The target is a bacterial multidrug transporter: MISERDWKLFRKRLPEWQERHMQALLDEYVAIIAGDGNPSTKFWKLEGRLKKDVRHVGVQAEMSRSRMDLNLLCLLREKAITTSDLDGFSDELKTYLADLQK

The starting design is an 86-residue minibinder: MTKEQKKKVQDLLTNIREGVIEKNPFPQEAKDILAQVESAVAKGKSSSEITNLVFDLYRAARGSESKAVDLMSKYLIEILKTVNAN

A model of the two together, with the target as the first chain:
């Protein structure tokens, strides 16, 4: 089902995607810190975001071949990647993922 | 979802509950989200709402024992296929 080519490409790209995603999250946290509002409101908003975001595949993912499809779907849902980031993956995989994201 | 799709998803959720969650240690958060998925399916919530809860369940559960998460993941994929078939 999952081709060796797609698996190798996933392993190559996942660390780059995770670094990009974590930078995007850090930028959002800076905006929370620097934004308007009471310090207590900002503090607990930041804490809530961190608790939620640490579960993102874009923050923590194992190199799992058997779960590569679910991990890719999570990355798309988290906006850690877009469909253009899938350039180079097989058409079969791209179609499969698109069918699961209607 | 059709009546047949709803029944299939409910059977898959039972397989997750009885075959995976009850047989392996999982975080309480994962157990709570499974209950939320079961409730959403029973109440006929949208495919989008159910799909989001499925991903929440996966993210909460995936730190658990690898073979258990692999089995759950196979059931979750089948749920997603069924829910998004329309």
């Amino acid at each position: 089902m999952i081709s060796e080519r797609d698996w190798k490409l996933f392993r190559k790209r996942l660390p780059e995607w995770q670094e990009r995603h974590m930078q995007a999250l850090l930028d959002e946290y800076v905006a929370i810190i620097a934004g308007d509002g009471n310090p207590s409101t900002k503090f607990w908003k930041l804490e809530g975001r961190l608790k939620k975001d640490v579960r993102h595949v874009g923050v923590q993912a194992e190199m799992s071949r058997s779960r590569m499809d679910l991990n890719l779907l999570c990355l798309l849902r988290e906006k850690a990647i877009t469909t253009s980031d899938l350039d180079g993956f097989s058409d079969e995989l791209k179609t499969y993922l698109a069918d699961l994201q209607k | 979802m059709t009546k047949e799709q709803k029944k299939k998803v409910q059977d898959l959720l039972t397989n997750i509950r009885e075959g995976v969650i009850e047989k392996n240690p999982f975080p309480q958060e994962a157990k709570d989200i499974l209950a939320q998925v079961e409730s959403a399916v029973a109440k006929g919530k949208s495919s989008s709402e159910i799909t989001n809860l499925v991903f929440d369940l996966y993210r909460a559960a995936r730190g658990s024992e690898s073979k258990a998460v692999d089995l759950m993941s196979k059931y979750l994929i089948e749920i997603l296929k069924t829910v998004n078939a329309n």

All structures and binding outcomes described here are computational predictions, and none has been measured.

## Design 1

What happens when T51W and F55Y add bulk to helix 3 of the starting binder?

Result: Predicted binding is about the same, so the start remains the incumbent, the best design so far. T51 only grazes target R77, whereas W51 rests against target L73 and R77. Y55 gives up the phenylalanine's contact with target L73 and hydrogen-bonds to target E78, which loses its salt bridge to binder R59. Gains and losses may cancel, though neither swap is tested alone.

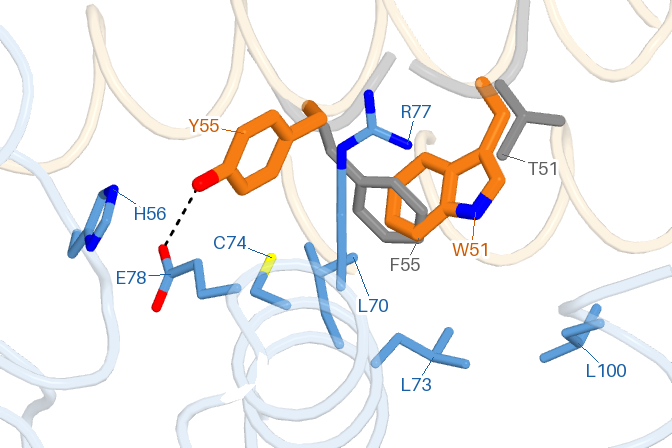
T51W and F55Y, with old side chains in gray, new ones in orange and target residues, including L73, C74, R77 and E78, in blue. The close-ups each come from a single predicted structure, whose polar contacts are dashed; the discussion ignores those that don't recur across predictions.

## Design 2

How does the binder fare with D70W, which replaces an acid on helix 4 with a large aromatic?

Result: Predicted binding is weaker, and the swap is dropped. D70 forms a hydrogen bond to target S66 and a salt bridge with target R67. Tryptophan hardly reaches either, so the loss of these polar links is the likely cost.

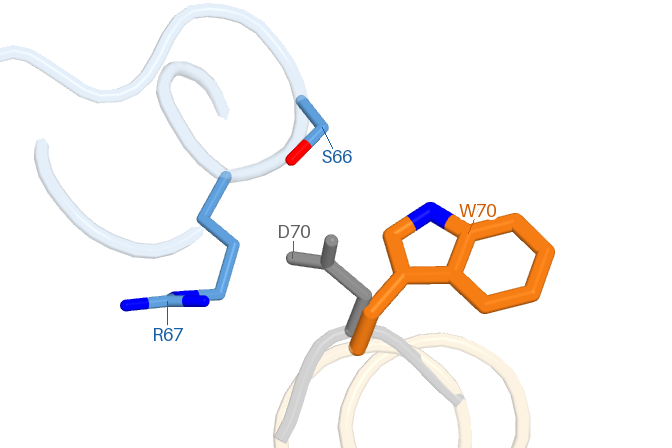
D70W beside target S66 and R67.

## Design 3

What follows from S73F, about one turn further along binder helix 4?

Result: The modelled interface deteriorates sharply, so S73 stays. The serine lies against target R67, and phenylalanine extends that contact to target D69 and L70. However, binder D70 loses its hydrogen bond to target S66. The ring may crowd a tight spot and disturb its neighbors.

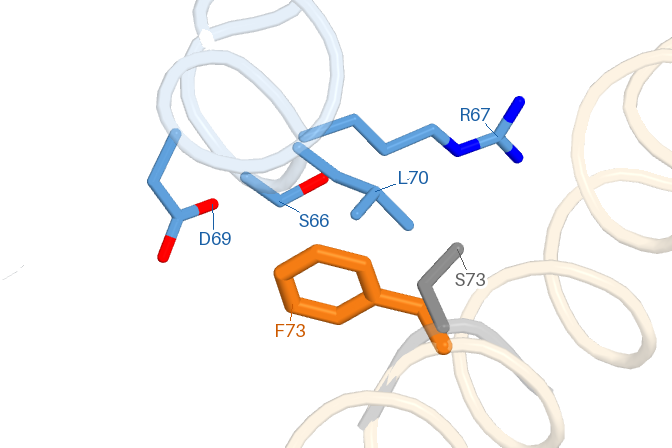
S73F with target S66, R67, D69 and L70.

## Design 4

What does S66Y, also on binder helix 4, do?

Result: Predicted binding holds level, and the incumbent is unchanged. Binder S66 only brushes target R67 at this stage. Tyrosine leans on that arginine, makes a backbone hydrogen bond with it and also hydrogen-bonds to target S66. The contacts do not explain why these additions bring no benefit.

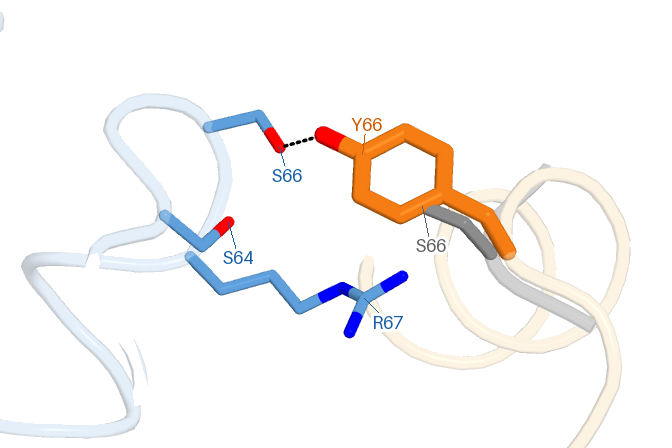
Binder S66Y near target S64, S66 and R67.

## Design 5

R62Y exchanges a positive charge on binder helix 3 for an aromatic ring. What is the effect?

Result: The modelled interface is about as good as before, and R62 stays. Arginine hydrogen-bonds to the backbone of target R55, H56 and Q60 and lies against target V57. Tyrosine engages just Q60, through packing and a hydrogen bond, which appears to be an adequate substitute here.

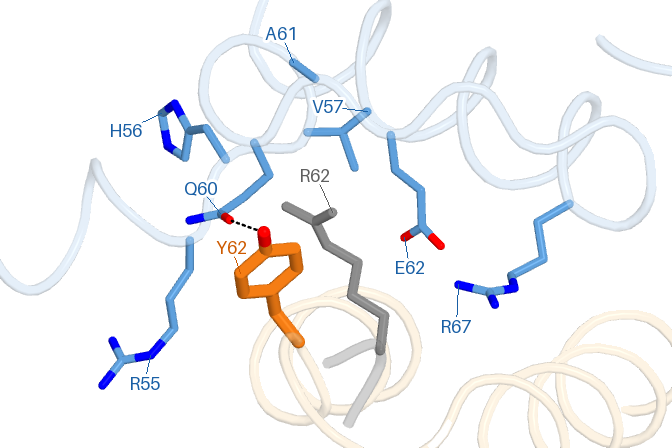
R62Y with target R55, H56, V57 and Q60.

## Design 6

How does enlarging a hydrophobic side chain on binder helix 4, through I77W, turn out?

Result: Predicted binding weakens, so I77 is kept. Isoleucine sits at the edge of contact with target D69, L70, L73, Y96 and L100. Tryptophan presses against all of them and hydrogen-bonds to Y96. These richer contacts do not account for the decline, although the ring may be hard to accommodate.

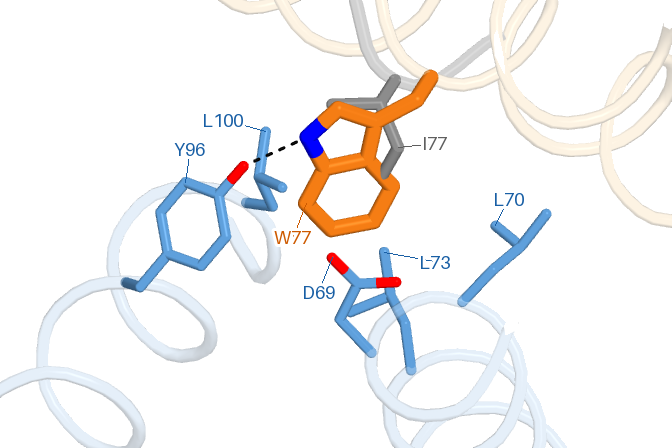
I77W among target D69, L70, L73, Y96 and L100.

## Design 7

What comes of reversing a charge on binder helix 3 with R59E?

Result: Predicted binding is stronger, and this design becomes the incumbent. R59 touches target R55 and H56 and forms a salt bridge with target E78. Glutamate surrenders those contacts and puts a like charge near E78, while binder K81 gains contact with target Y96. The local changes do not explain the gain. One possibility is that an acid better suits a surface that also carries target R55 and R77.

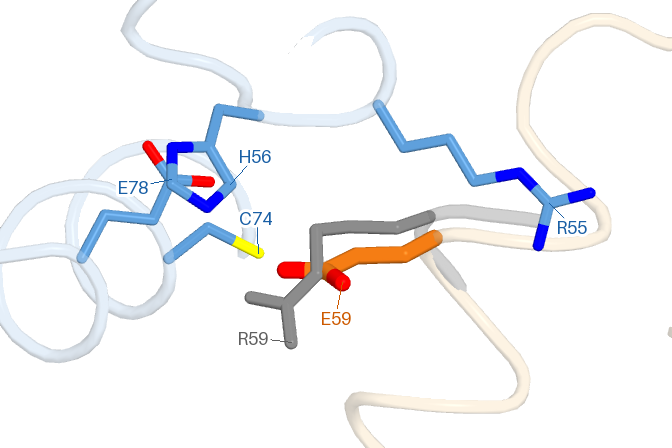
R59E near target R55, H56, C74 and E78.

## Design 8

With E59 in place, what does R62P do on binder helix 3?

Result: The modelled interface deteriorates, and proline is set aside. It makes no lasting target contact, so the arginine's bonds to the target backbone vanish. Binder E59 gains a salt bridge with target R77, but the hydrogen bonds that the incumbent's N52 and S66 make to target R77 and R67 are lost. Proline may also distort the helix.

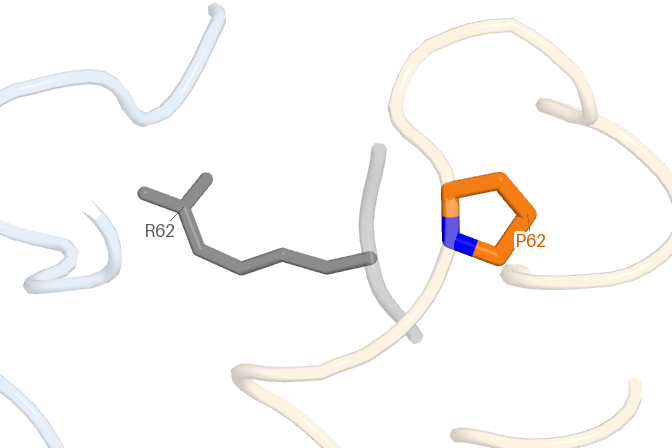
R62P, with the old binder laid onto the new pose and no target residue near enough to draw.

## Design 9

Y58W exchanges one aromatic for another on binder helix 3. How does it compare?

Result: Predicted binding is much weaker, so Y58 remains. Tyrosine nestles against target R67, L70 and C74 and hydrogen-bonds to target N71. Tryptophan keeps all but the C74 contact. So large a decline suggests that this site depends on the tyrosine's size and geometry.

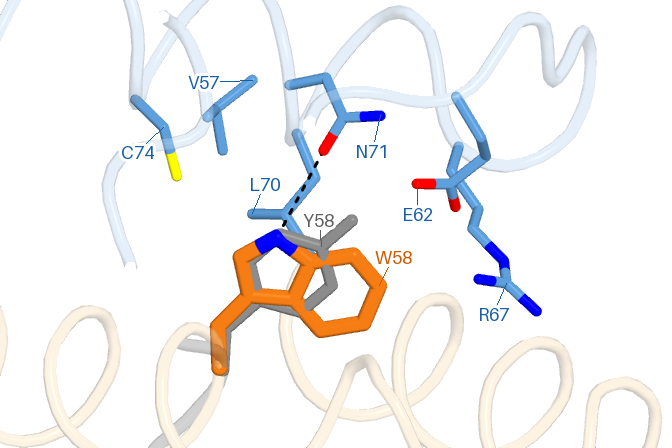
Y58W with target R67, L70, N71 and C74.

## Design 10

What if R62A trims the binder's arginine to a methyl group?

Result: The swap weakens predicted binding and is not kept. Alanine only skims target R67. Its side chain cannot hydrogen-bond to the backbone of target R55, H56 or Q60 and no longer reaches target V57, which probably explains the loss.

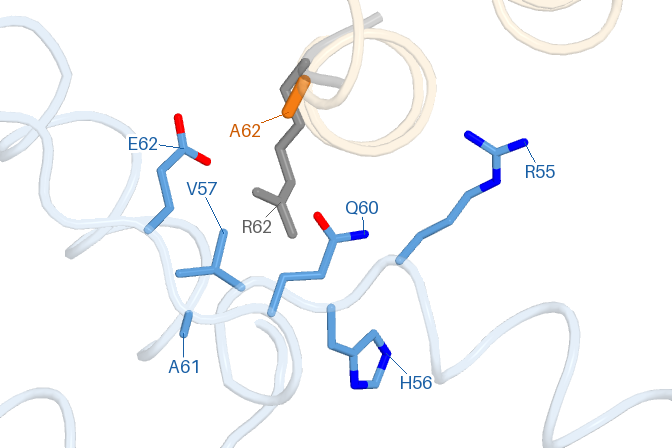
R62A opposite target R55, H56, V57 and Q60.

## Design 11

How does V69I, which adds a single carbon on binder helix 4, perform?

Result: The modelled interface deteriorates, and valine stays. Both side chains rest on target R67, but the surroundings shift. Binder Y58 gains a hydrogen bond to target R67 and binder E59 a salt bridge to target R77, while binder N52, R62 and S66 lose hydrogen bonds. The extra bulk may nudge the helices into a less favorable fit.

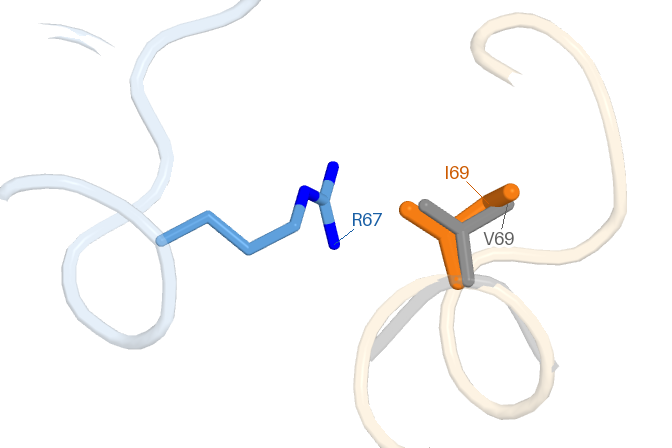
V69I against target R67.

## Design 12

What does the charge reversal R62E do on binder helix 3?

Result: Predicted binding is weaker, and the incumbent stands. Glutamate touches and hydrogen-bonds to target Q60 but lets go of target R55, H56 and V57. Tyrosine makes similar contacts without penalty in the starting background, so the negative charge may be the difference, perhaps sitting poorly near backbone carbonyl oxygens.

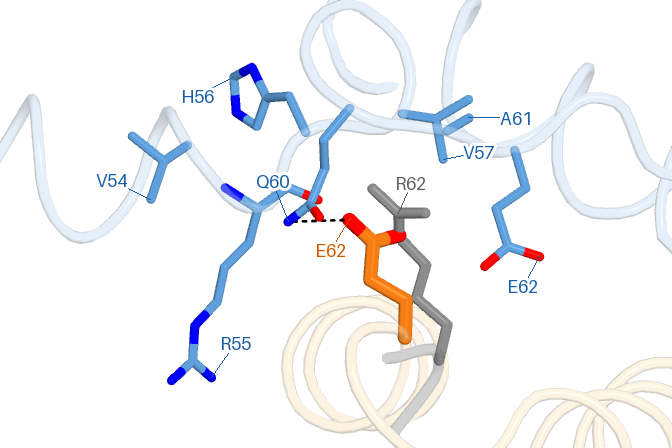
Binder R62E with target R55, H56, V57, Q60 and E62.

## Design 13

How does a small polar side chain fare at the same binder position, in R62T?

Result: The modelled interface deteriorates, so threonine is not carried forward. It makes only glancing contact with target R67 and seems too short to reach the backbone that arginine holds. Binder N52, S66 and N84 also lose hydrogen bonds, although binder E59 pairs with target R77.

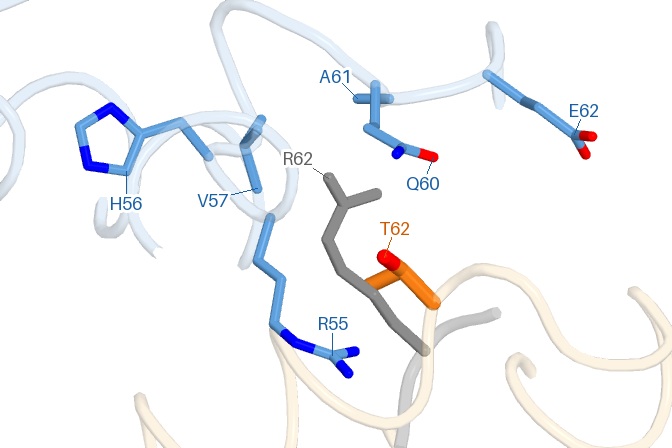
R62T facing target R55, H56, V57 and Q60.

## Design 14

What happens when N52T and R62K are made together on binder helix 3?

Result: The modelled interface improves, and both swaps join E59 in the incumbent. Threonine hydrogen-bonds to target R77, as asparagine does. Lysine, still long and positive, retains the bonds to the backbone of target R55 and Q60 and the contact with target V57, but not the bond to H56. The contacts offer no clear reason for the gain, and neither swap can be credited alone.

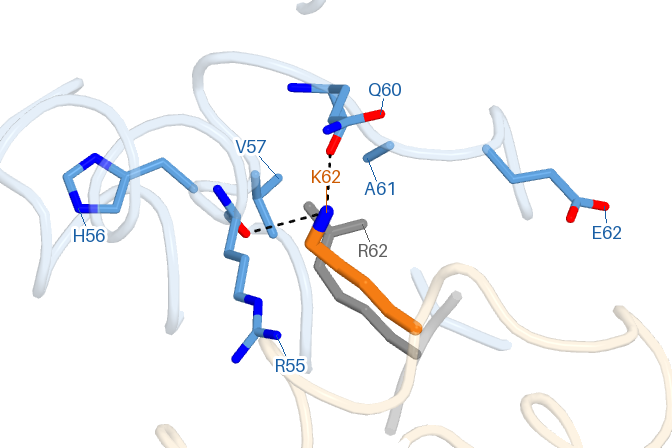
R62K with target R55, H56, V57 and Q60.

## Design 15

What is the effect of adding a hydroxyl to binder helix 3 with A60S?

Result: Predicted binding is essentially unchanged, and A60 stays. Alanine and serine both only graze target R55, so the hydroxyl appears to have no partner across the interface.

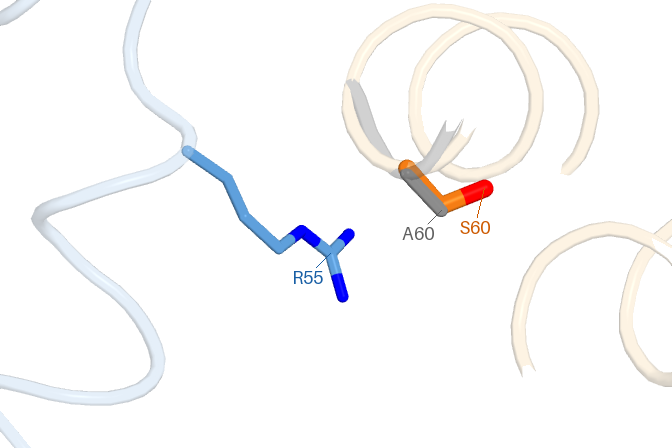
A60S near target R55.

## Design 16

F55L replaces a ring on binder helix 3 with a branched aliphatic side chain. What follows?

Result: Predicted binding strengthens, making this the incumbent. Leucine keeps the phenylalanine's contacts with target L73, C74 and R77 but not L70. Nearby, binder D56 gains a salt bridge with target R77, binder E59 settles against target C74, and binder T52 now holds R77 through a backbone hydrogen bond. A smaller hydrophobic residue may let the helix seat more closely.

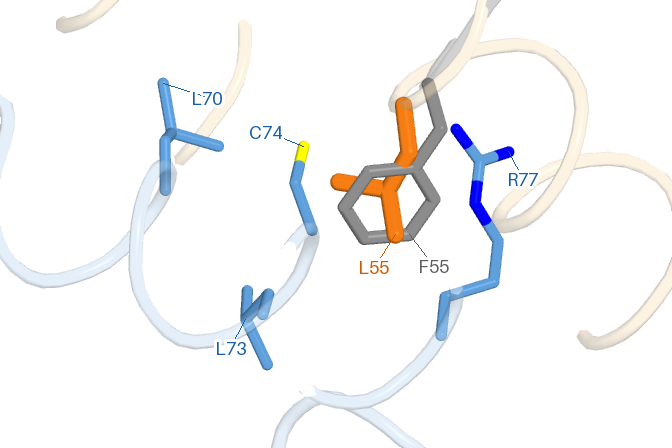
F55L with target L70, L73, C74 and R77.

## Design 17

How do T52D and K62Q, together on binder helix 3, affect the design?

Result: The modelled interface is comparable, so T52 and K62 remain. Aspartate keeps the backbone hydrogen bond with target R77 and adds a salt bridge to it. Glutamine preserves the bonds to the backbone of target R55 and Q60 but loses contact with target V57. The swaps may offset each other, or each may matter little.

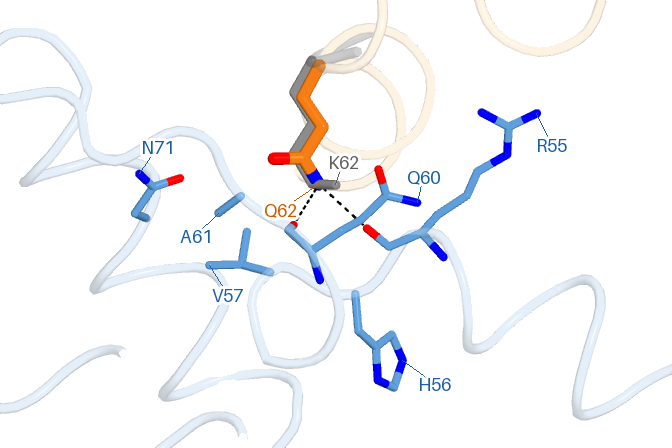
K62Q beside target R55, H56, V57 and Q60.

## Design 18

What does L55H, which places an imidazole ring on binder helix 3, do?

Result: Predicted binding is far weaker, and leucine is retained. Histidine touches the same target residues, L73, C74 and R77, but binder D56 loses its salt bridge to R77 and binder E59 its contact with C74. Burying a polar ring against this largely nonpolar patch is probably costly. Phenylalanine and tyrosine, by comparison, offer it a carbon ring.

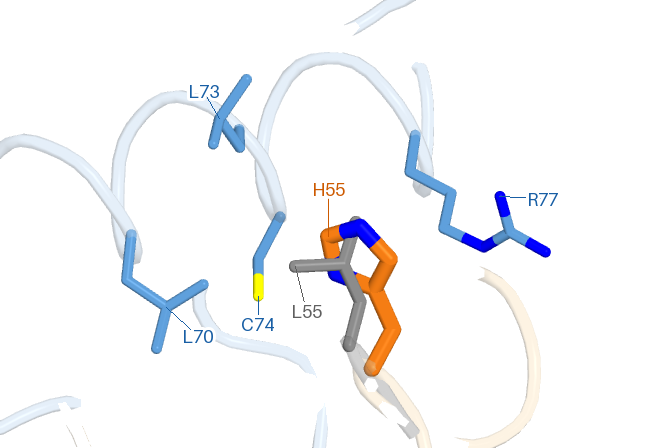
L55H with target L70, L73, C74 and R77.

## What the target wants

The best design overall is design 16, which carries N52T, F55L, R59E and R62K. Its predicted binding is much stronger than that of the start, and its interface is modelled with confidence.

Final sequence: MTKEQKKKVQDLLTNIREGVIEKNPFPQEAKDILAQVESAVAKGKSSSEITTLVLDLYEAAKGSESKAVDLMSKYLIEILKTVNAN

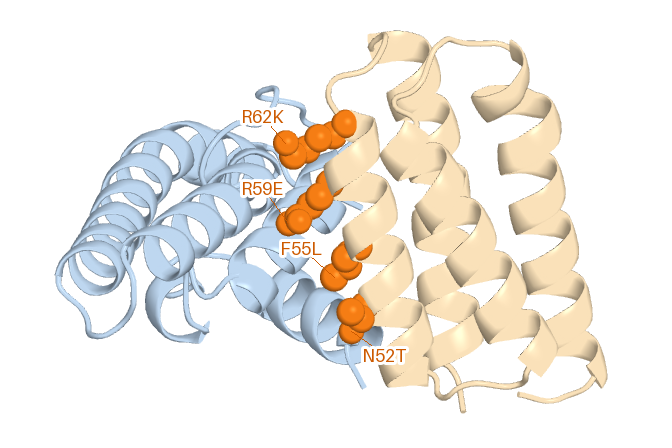
The final complex, with the target in pale blue, the binder in pale orange and side chains that differ from the start as orange spheres.

Binder helices 3 and 4 carry most of the interface. On helix 3, the predictions favor a compact hydrophobic leucine at 55, against target L73, C74 and R77, and tyrosine at 58, hydrogen-bonded to target N71. They prefer glutamate to arginine at 59, and in the final model binder T52, D56 and E59 all engage target R77. Position 62 does best with a long hydrogen-bond donor that reaches the target loop around Q60. The best design has lysine there, while arginine, tyrosine and glutamine each serve in the backgrounds where they appear.

On helix 4, the predictions favor keeping D70 paired with target R67 and retaining the modest side chains of V69, S73 and I77. They disfavor added bulk at these positions, as well as tryptophan at 58, histidine at 55, and short, acidic or proline residues at 62. Touching more of this target does not by itself make predicted binding stronger.